Designing a minibinder against a RelE/ParE family toxin

The target is a bacterial type II toxin-antitoxin system toxin of the RelE/ParE family.

Target sequence: MQIRWLPSAAEDLEGIHEYLSSNHPNYAARTIRAIYEAVQGLRRFPYRGRPTSEPGVRVMQLPRSPYLIFYRLHEGAIEVLYIRHGAQDNPL

Starting binder sequence: MDKREEFLRLFRRFFILLLLIANSGDKEYYSDQLNSIKSEFLKIFKNGKEIVKYFDKLLEKVEKGDFEPIEKFLSGKKEFKEEEELFKEQ

Here is the predicted structure of the unmutated complex.
Amino acid sequence: MQIRWLPSAAEDLEGIHEYLSSNHPNYAARTIRAIYEAVQGLRRFPYRGRPTSEPGVRVMQLPRSPYLIFYRLHEGAIEVLYIRHGAQDNPL
Amino acid sequence: MDKREEFLRLFRRFFILLLLIANSGDKEYYSDQLNSIKSEFLKIFKNGKEIVKYFDKLLEKVEKGDFEPIEKFLSGKKEFKEEEELFKEQ
Repeated sequence: MQIRWLPSAAEDLEGIHEYLSSNHPNYAARTIRAIYEAVQGLRRFPYRGRPTSEPGVRVMQLPRSPYLIFYRLHEGAIEVLYIRHGAQDNPL
Repeated sequence: MDKREEFLRLFRRFFILLLLIANSGDKEYYSDQLNSIKSEFLKIFKNGKEIVKYFDKLLEKVEKGDFEPIEKFLSGKKEFKEEEELFKEQ
């Protein structure tokens, strides 16, 4: 199953790295790697994320990170839509 | 915007795209974004051609399955040292 990152998700990941490398440099690499690996894991377990109120959109929370990865399954691809910090807008 | 800040912003964007290419295995999907970044470097910086050559070398490594450039960038080790050398050459 193909993985595709929408431009919005790419921008979110860029912003996360920018923030962490400036404020929490020890976490920058670990956090980005955790997001990368979580998305890779969707190839085997595409339904691992929970449904959201938005039709077709699922959310996956990382085990040791406050980041929430929003994605959908569309035309045989995993589309990463955006990434949110759990503390930003009231976590799930 | 400070040229140094613009350089670092564009460099980060490039490395994030490398990560996404490695994650997806689909370089063609991101080719327009890659070309846009290269064009910005060619437009803004005197040594833009040298920077683009450096980017092409990194992309070739990732395509061959060598993710060391991405891991160096993500780890923060030498994070900006190589970028600063490229920036200073302009």

All structures and effects here are a model's predictions rather than measurements, and real binding may differ.

What happens when the binder takes L to Y at position 20, Y to H at position 30 and L to V at position 74?

Result: The model finds binding far less likely and cannot place the binder reliably. Originally, L20 and Y30 meet target W5, and L74 meets target I32. Disturbing these hydrophobic contacts together may be too much. The starting binder remains the best design so far.

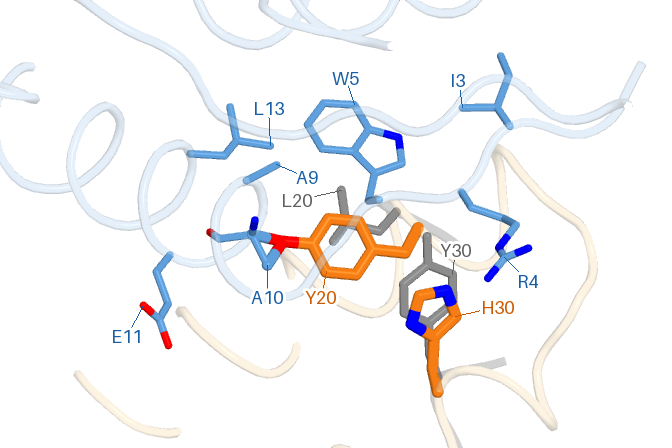
L to Y at position 20 and Y to H at position 30 near target W5 and A10, with old side chains gray, new ones orange and target residues blue. Each close-up shows one of several predicted models, with close polar atoms joined by dashes; the text counts only contacts that most of the models share.

How do D to N at position 26 and E to A at position 71 compare?

Result: Predicted binding becomes less likely, so neither is kept. Binder D26, in a loop, hydrogen-bonds to target Q2 and forms a salt bridge with R4. Neutral N26 loses both, plausibly the main cost, since binder E71 only grazed the target.

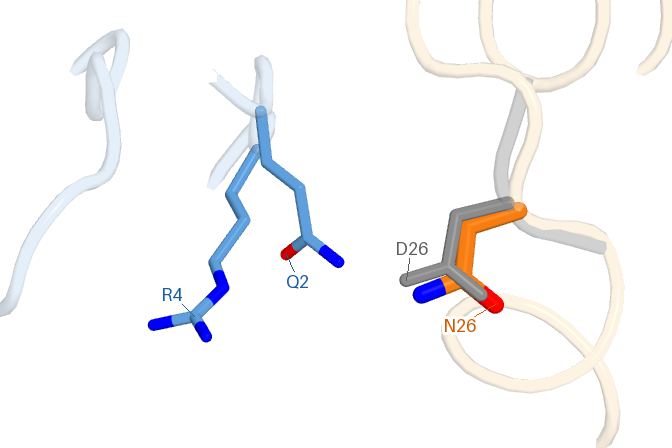
D to N at position 26, with target Q2 and R4.

What about R to K at position 12 with N to F at position 23?

Result: This variant is much less likely to bind, by the model, and is dropped. In the binder's first helix, N23 hydrogen-bonds to target W5, Y36, Q40 and R43, whereas F23 merely leans against Y36. Binder K12 also loses the arginine's hydrogen bond to target H17.

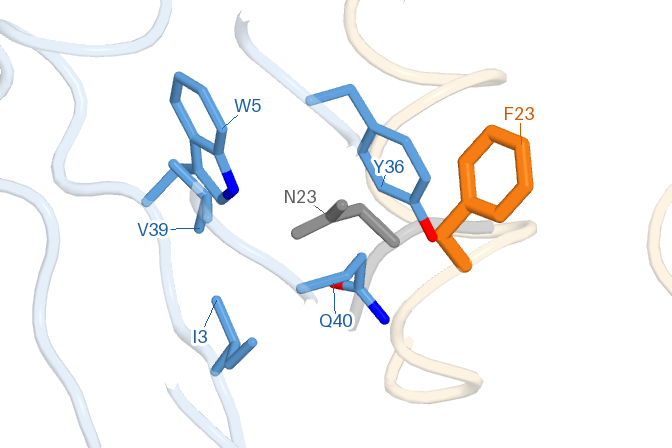
N to F at position 23, with target W5, Y36 and Q40.

Suppose the binder takes R to S at position 13, L to I at position 19 and E to Y at position 71?

Result: The modelled chance of binding falls sharply, and the variant is discarded. Binder S13 offers target E14 only a hydrogen bond where arginine made a salt bridge, a possible cause. Binder I19 still meets target Y36, and Y71 only brushes target R33.

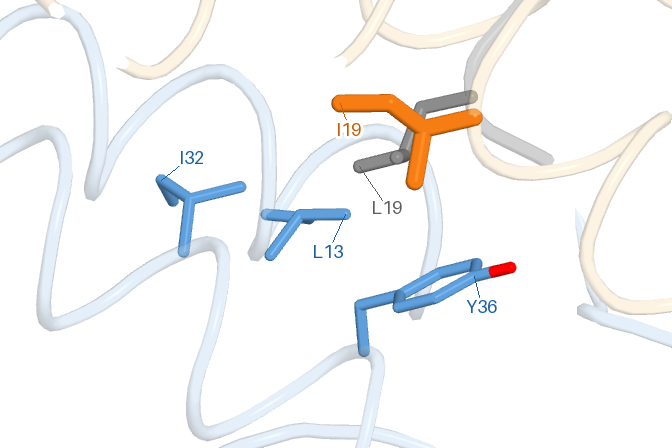
L to I at position 19, with target L13, I32 and Y36.

What comes of L to I at position 19 with S to W at position 24?

Result: Binding is far less likely in the model, and both are set aside. Binder I19 keeps its contact, and bulky W24 reaches target Y36 and Q40. Binder N23 loses its hydrogen bonds to those residues and W5, suggesting that the tryptophan crowds its neighbour.

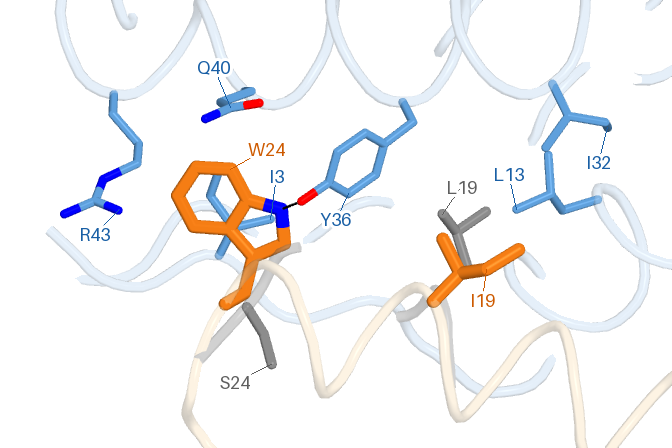
S to W at position 24 and L to I at position 19, with target I3, Y36 and Q40.

How does the binder fare with I to L at position 16 and Y to F at position 29?

Result: The model rates it less likely to bind, so the starting binder stays. Binder L16 still meets target L13 and E14, and F29 still meets R4. However, binder L20 loses target A10 and N23 loses its hydrogen bond to W5, perhaps because the first helix shifts.

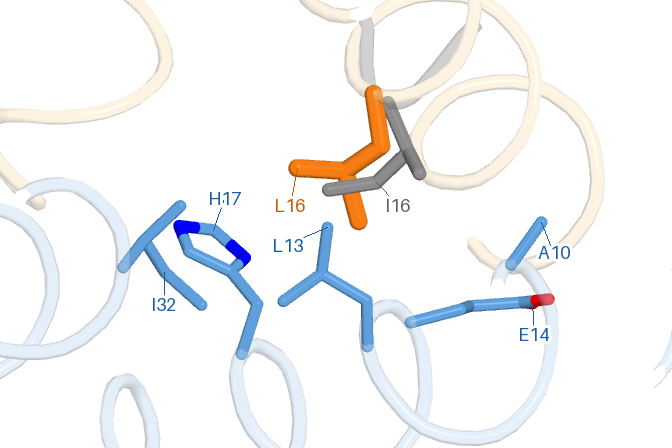
I to L at position 16, with target A10, L13 and E14.

What follows from L to Y at position 74 and E to D at position 79?

Result: Predicted binding is much less likely, and neither is retained. Binder Y74, in the fourth helix, touches target R33 as well as I32, but binder R12 loses its hold on target E14 and E18 and its hydrogen bond to H17. The binder may be reseating itself. Position 79 makes no lasting contact either way.

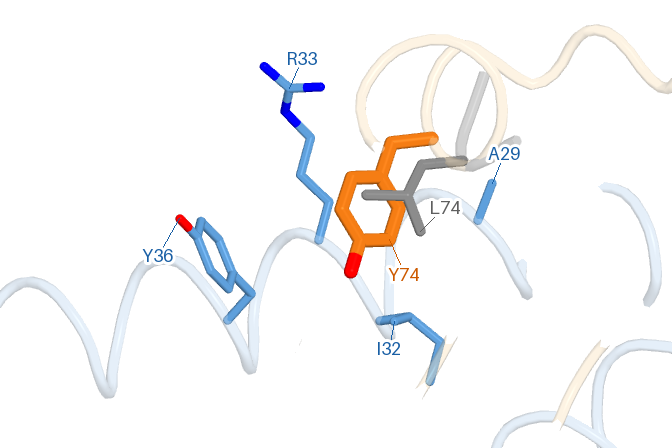
L to Y at position 74, with target I32 and R33 and the old binder laid onto the new pose.

And N to Y at position 23 with L to N at position 74?

Result: By the model, this discarded variant is far less likely to bind. Like phenylalanine, binder Y23 rests against target Y36 without the asparagine's hydrogen bonds. Polar N74 only skims target I32, probably a poor partner for it.

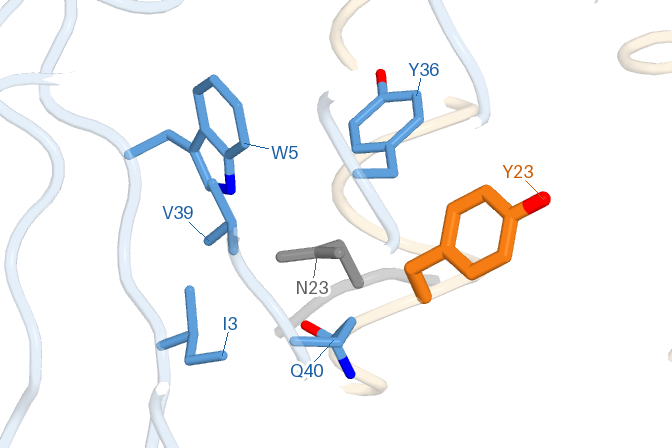
N to Y at position 23, with target W5, Y36 and Q40.

What do I to E at position 16 and Y to W at position 30 do?

Result: They make binding much less likely in the model, which finds no dependable arrangement, and are dropped. Binder I16 lay against target L13 and E14, so glutamate would face a hydrophobic residue and a like charge. W30 might also disturb the binder's hydrogen bond to the backbone of target W5.

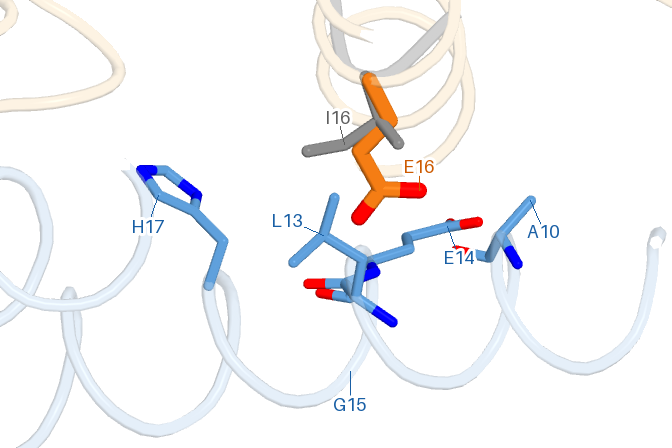
I to E at position 16, laid onto the earlier design's pose, with target L13 and E14.

What is the effect of R to W at position 12 and E to L at position 79?

Result: The predicted likelihood of binding declines, and neither is kept. Binder R12 spans target E14, H17 and E18, an acidic stretch that should suit its positive charge. W12 touches only H17, while binder L79 has no stable target contact.

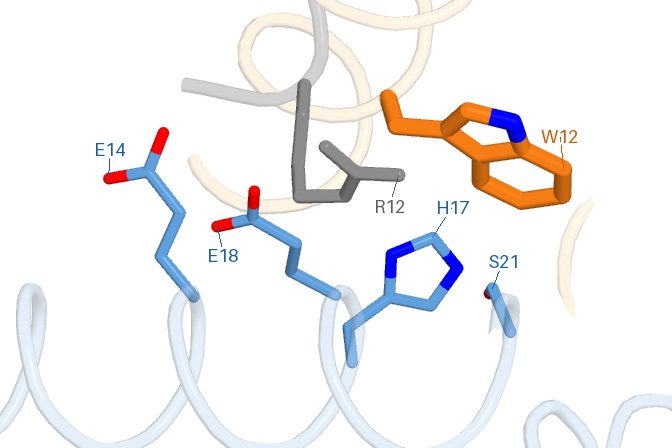
R to W at position 12, with target E14, H17 and E18.

How about I to K at position 16 with N to V at position 23?

Result: The model judges binding far less likely and settles on no trustworthy complex, so the variant goes. Binder K16 would put a charge beside target L13, and valine's side chain cannot make N23's hydrogen bonds. Either could be responsible.

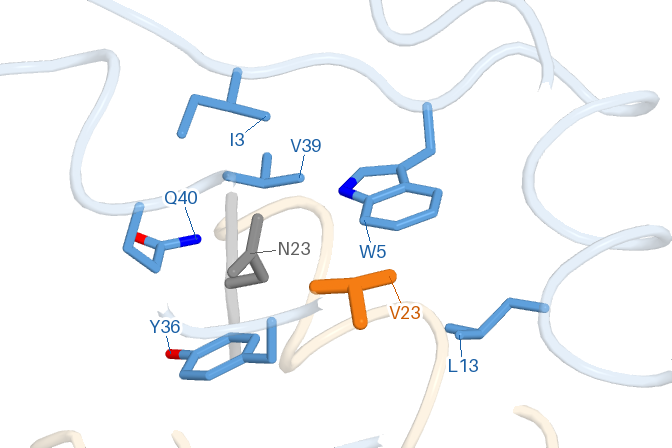
N to V at position 23, with target W5, Y36 and Q40.

What changes with L to E at position 19 and S to T at position 75?

Result: This variant is less likely to bind, by the model, and is not kept. Binder E19 gains a hydrogen bond to target Y36, but that apparently fails to offset those lost from binder R12 to target H17 and from binder N23 to target W5 and the Y36 backbone. Position 75 stays marginal.

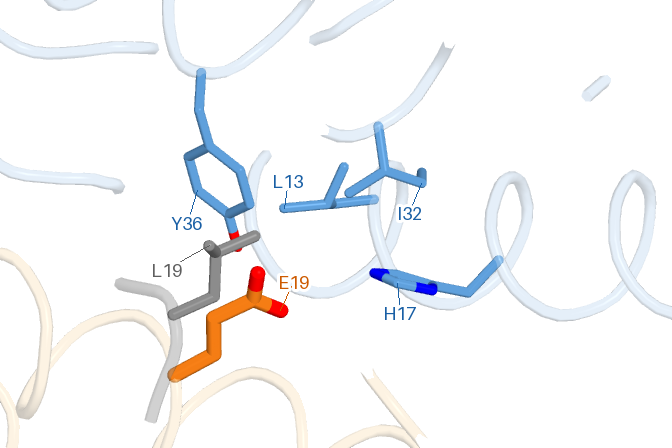
L to E at position 19, with target H17 and Y36.

What happens with A to K at position 22 and E to Y at position 71?

Result: The model finds binding more likely, making this the best design so far. Binder K22 hydrogen-bonds through its backbone to target Y36, and Y71 lies against target R33, both positions having hardly made contact before. Binder Y29 gains contact with target W5, though N23 loses W5 and Y36. Y71 also appeared in a poor variant, so neither replacement earns the credit alone.

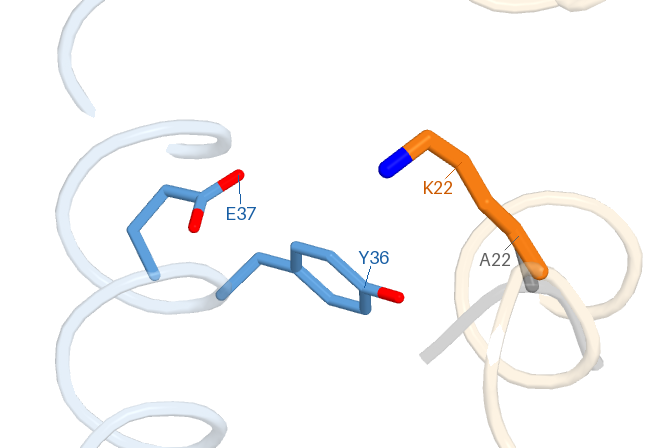
A to K at position 22, with target Y36 and E37.

On that design, what do R to K at position 9 and N to R at position 23 bring?

Result: The predicted chance of binding is about the same, so neither is adopted. Binder position 9 grazes target E14 either way. Binder N23 now holds only a backbone hydrogen bond to target R43, so perhaps little is lost when R23 merely brushes that residue.

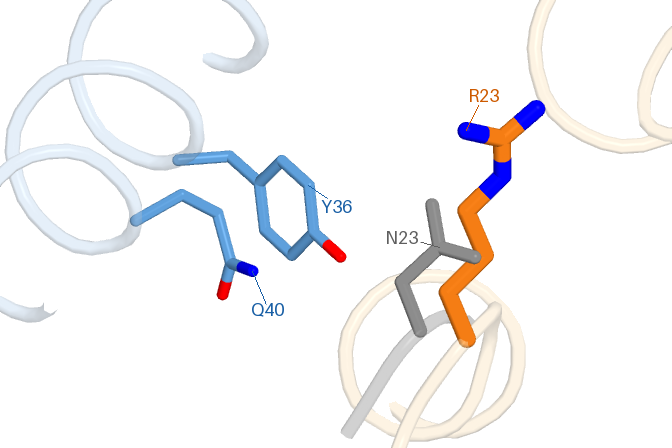
N to R at position 23, with target Y36 and Q40.

What about I to T at position 16 with D to N at position 26?

Result: Binding becomes far less likely in the model, with no reliable placement, and both are dropped. Binder T16 would offer target L13 less hydrophobic surface, and N26 cannot form the salt bridge with target R4.

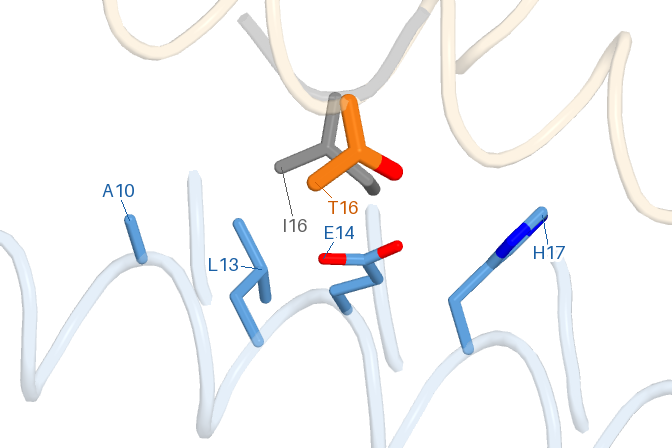
I to T at position 16, with target L13 and E14.

How do R to K at position 9, N to Q at position 23 and E to K at position 85 fare?

Result: Together they make predicted binding more likely and give the best design so far. Binder Q23 nestles against target I3, Y36 and V39 and adds hydrogen bonds to W5, Q40 and the Y36 backbone. Its longer amide side chain is the likeliest explanation, though not isolated, since binder K9 stays peripheral and K85 has no lasting target contact.

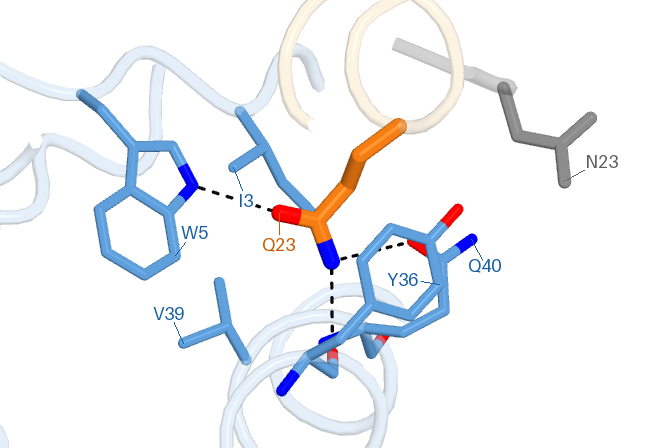
N to Q at position 23, with target I3, W5, Y36, V39 and Q40.

With those in place, what comes of L to I at position 34 and L to F at position 74?

Result: The variant is more likely to bind, by the model, and both are kept. Binder F74 retains target I32 and also rests against H17, plausibly helped by its broad nonpolar ring. Binder I34 makes no persistent target contact, though it could act through the fold.

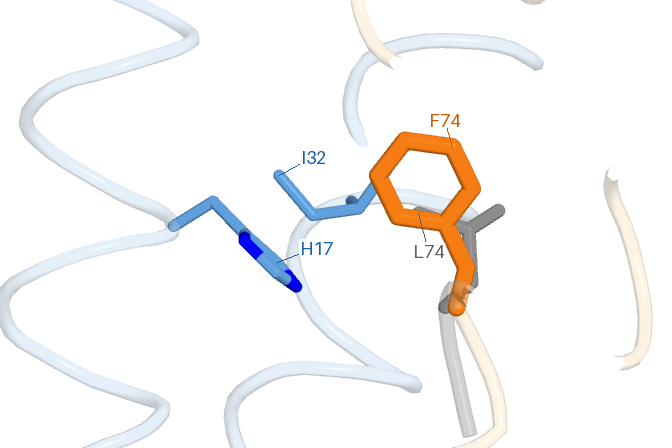
L to F at position 74, with target H17 and I32.

This last variant is the best overall. The model is confident in its interface and rates it far more likely to bind than the starting binder.

Final binder sequence: MDKREEFLKLFRRFFILLLLIKQSGDKEYYSDQINSIKSEFLKIFKNGKEIVKYFDKLLEKVEKGDFEPIYKFFSGKKEFKEEEKLFKEQ

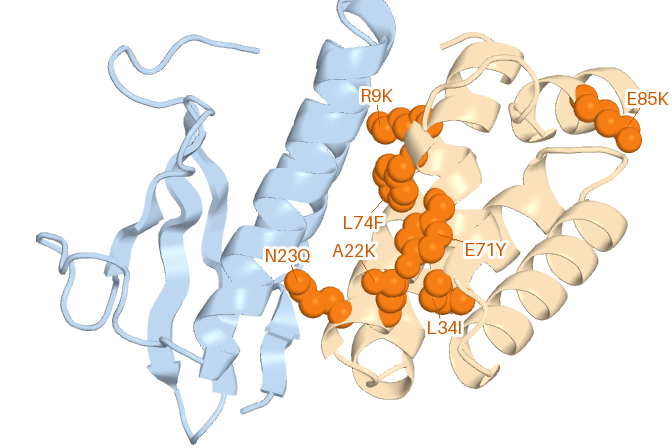
The final complex, with the target pale blue, the binder pale orange and side chains that differ from the start as orange spheres.

The predictions favor a first helix that matches charge at one end and hydrogen-bonds at the other. Binder R12 and R13 face the target's acidic E14 and E18. Hydrophobic I16, L19 and L20 cover target L13, Y36, W5 and A10, while K22 hydrogen-bonds to Y36 and an amide at position 23, glutamine here, links W5, Y36 and Q40. Beyond that helix, acidic D26 pairs with target R4, Y29 and Y30 meet the strand carrying R4 and W5, and F73 and F74 cover target H17 and I32.

Because replacements came in groups, the cautions are inferences. The predictions disfavor losing charge at binder positions 12, 13 or 26, replacing I16 (especially with something polar or charged), aromatics or valine at position 23, tryptophan at position 24, and valine, asparagine or tyrosine at position 74.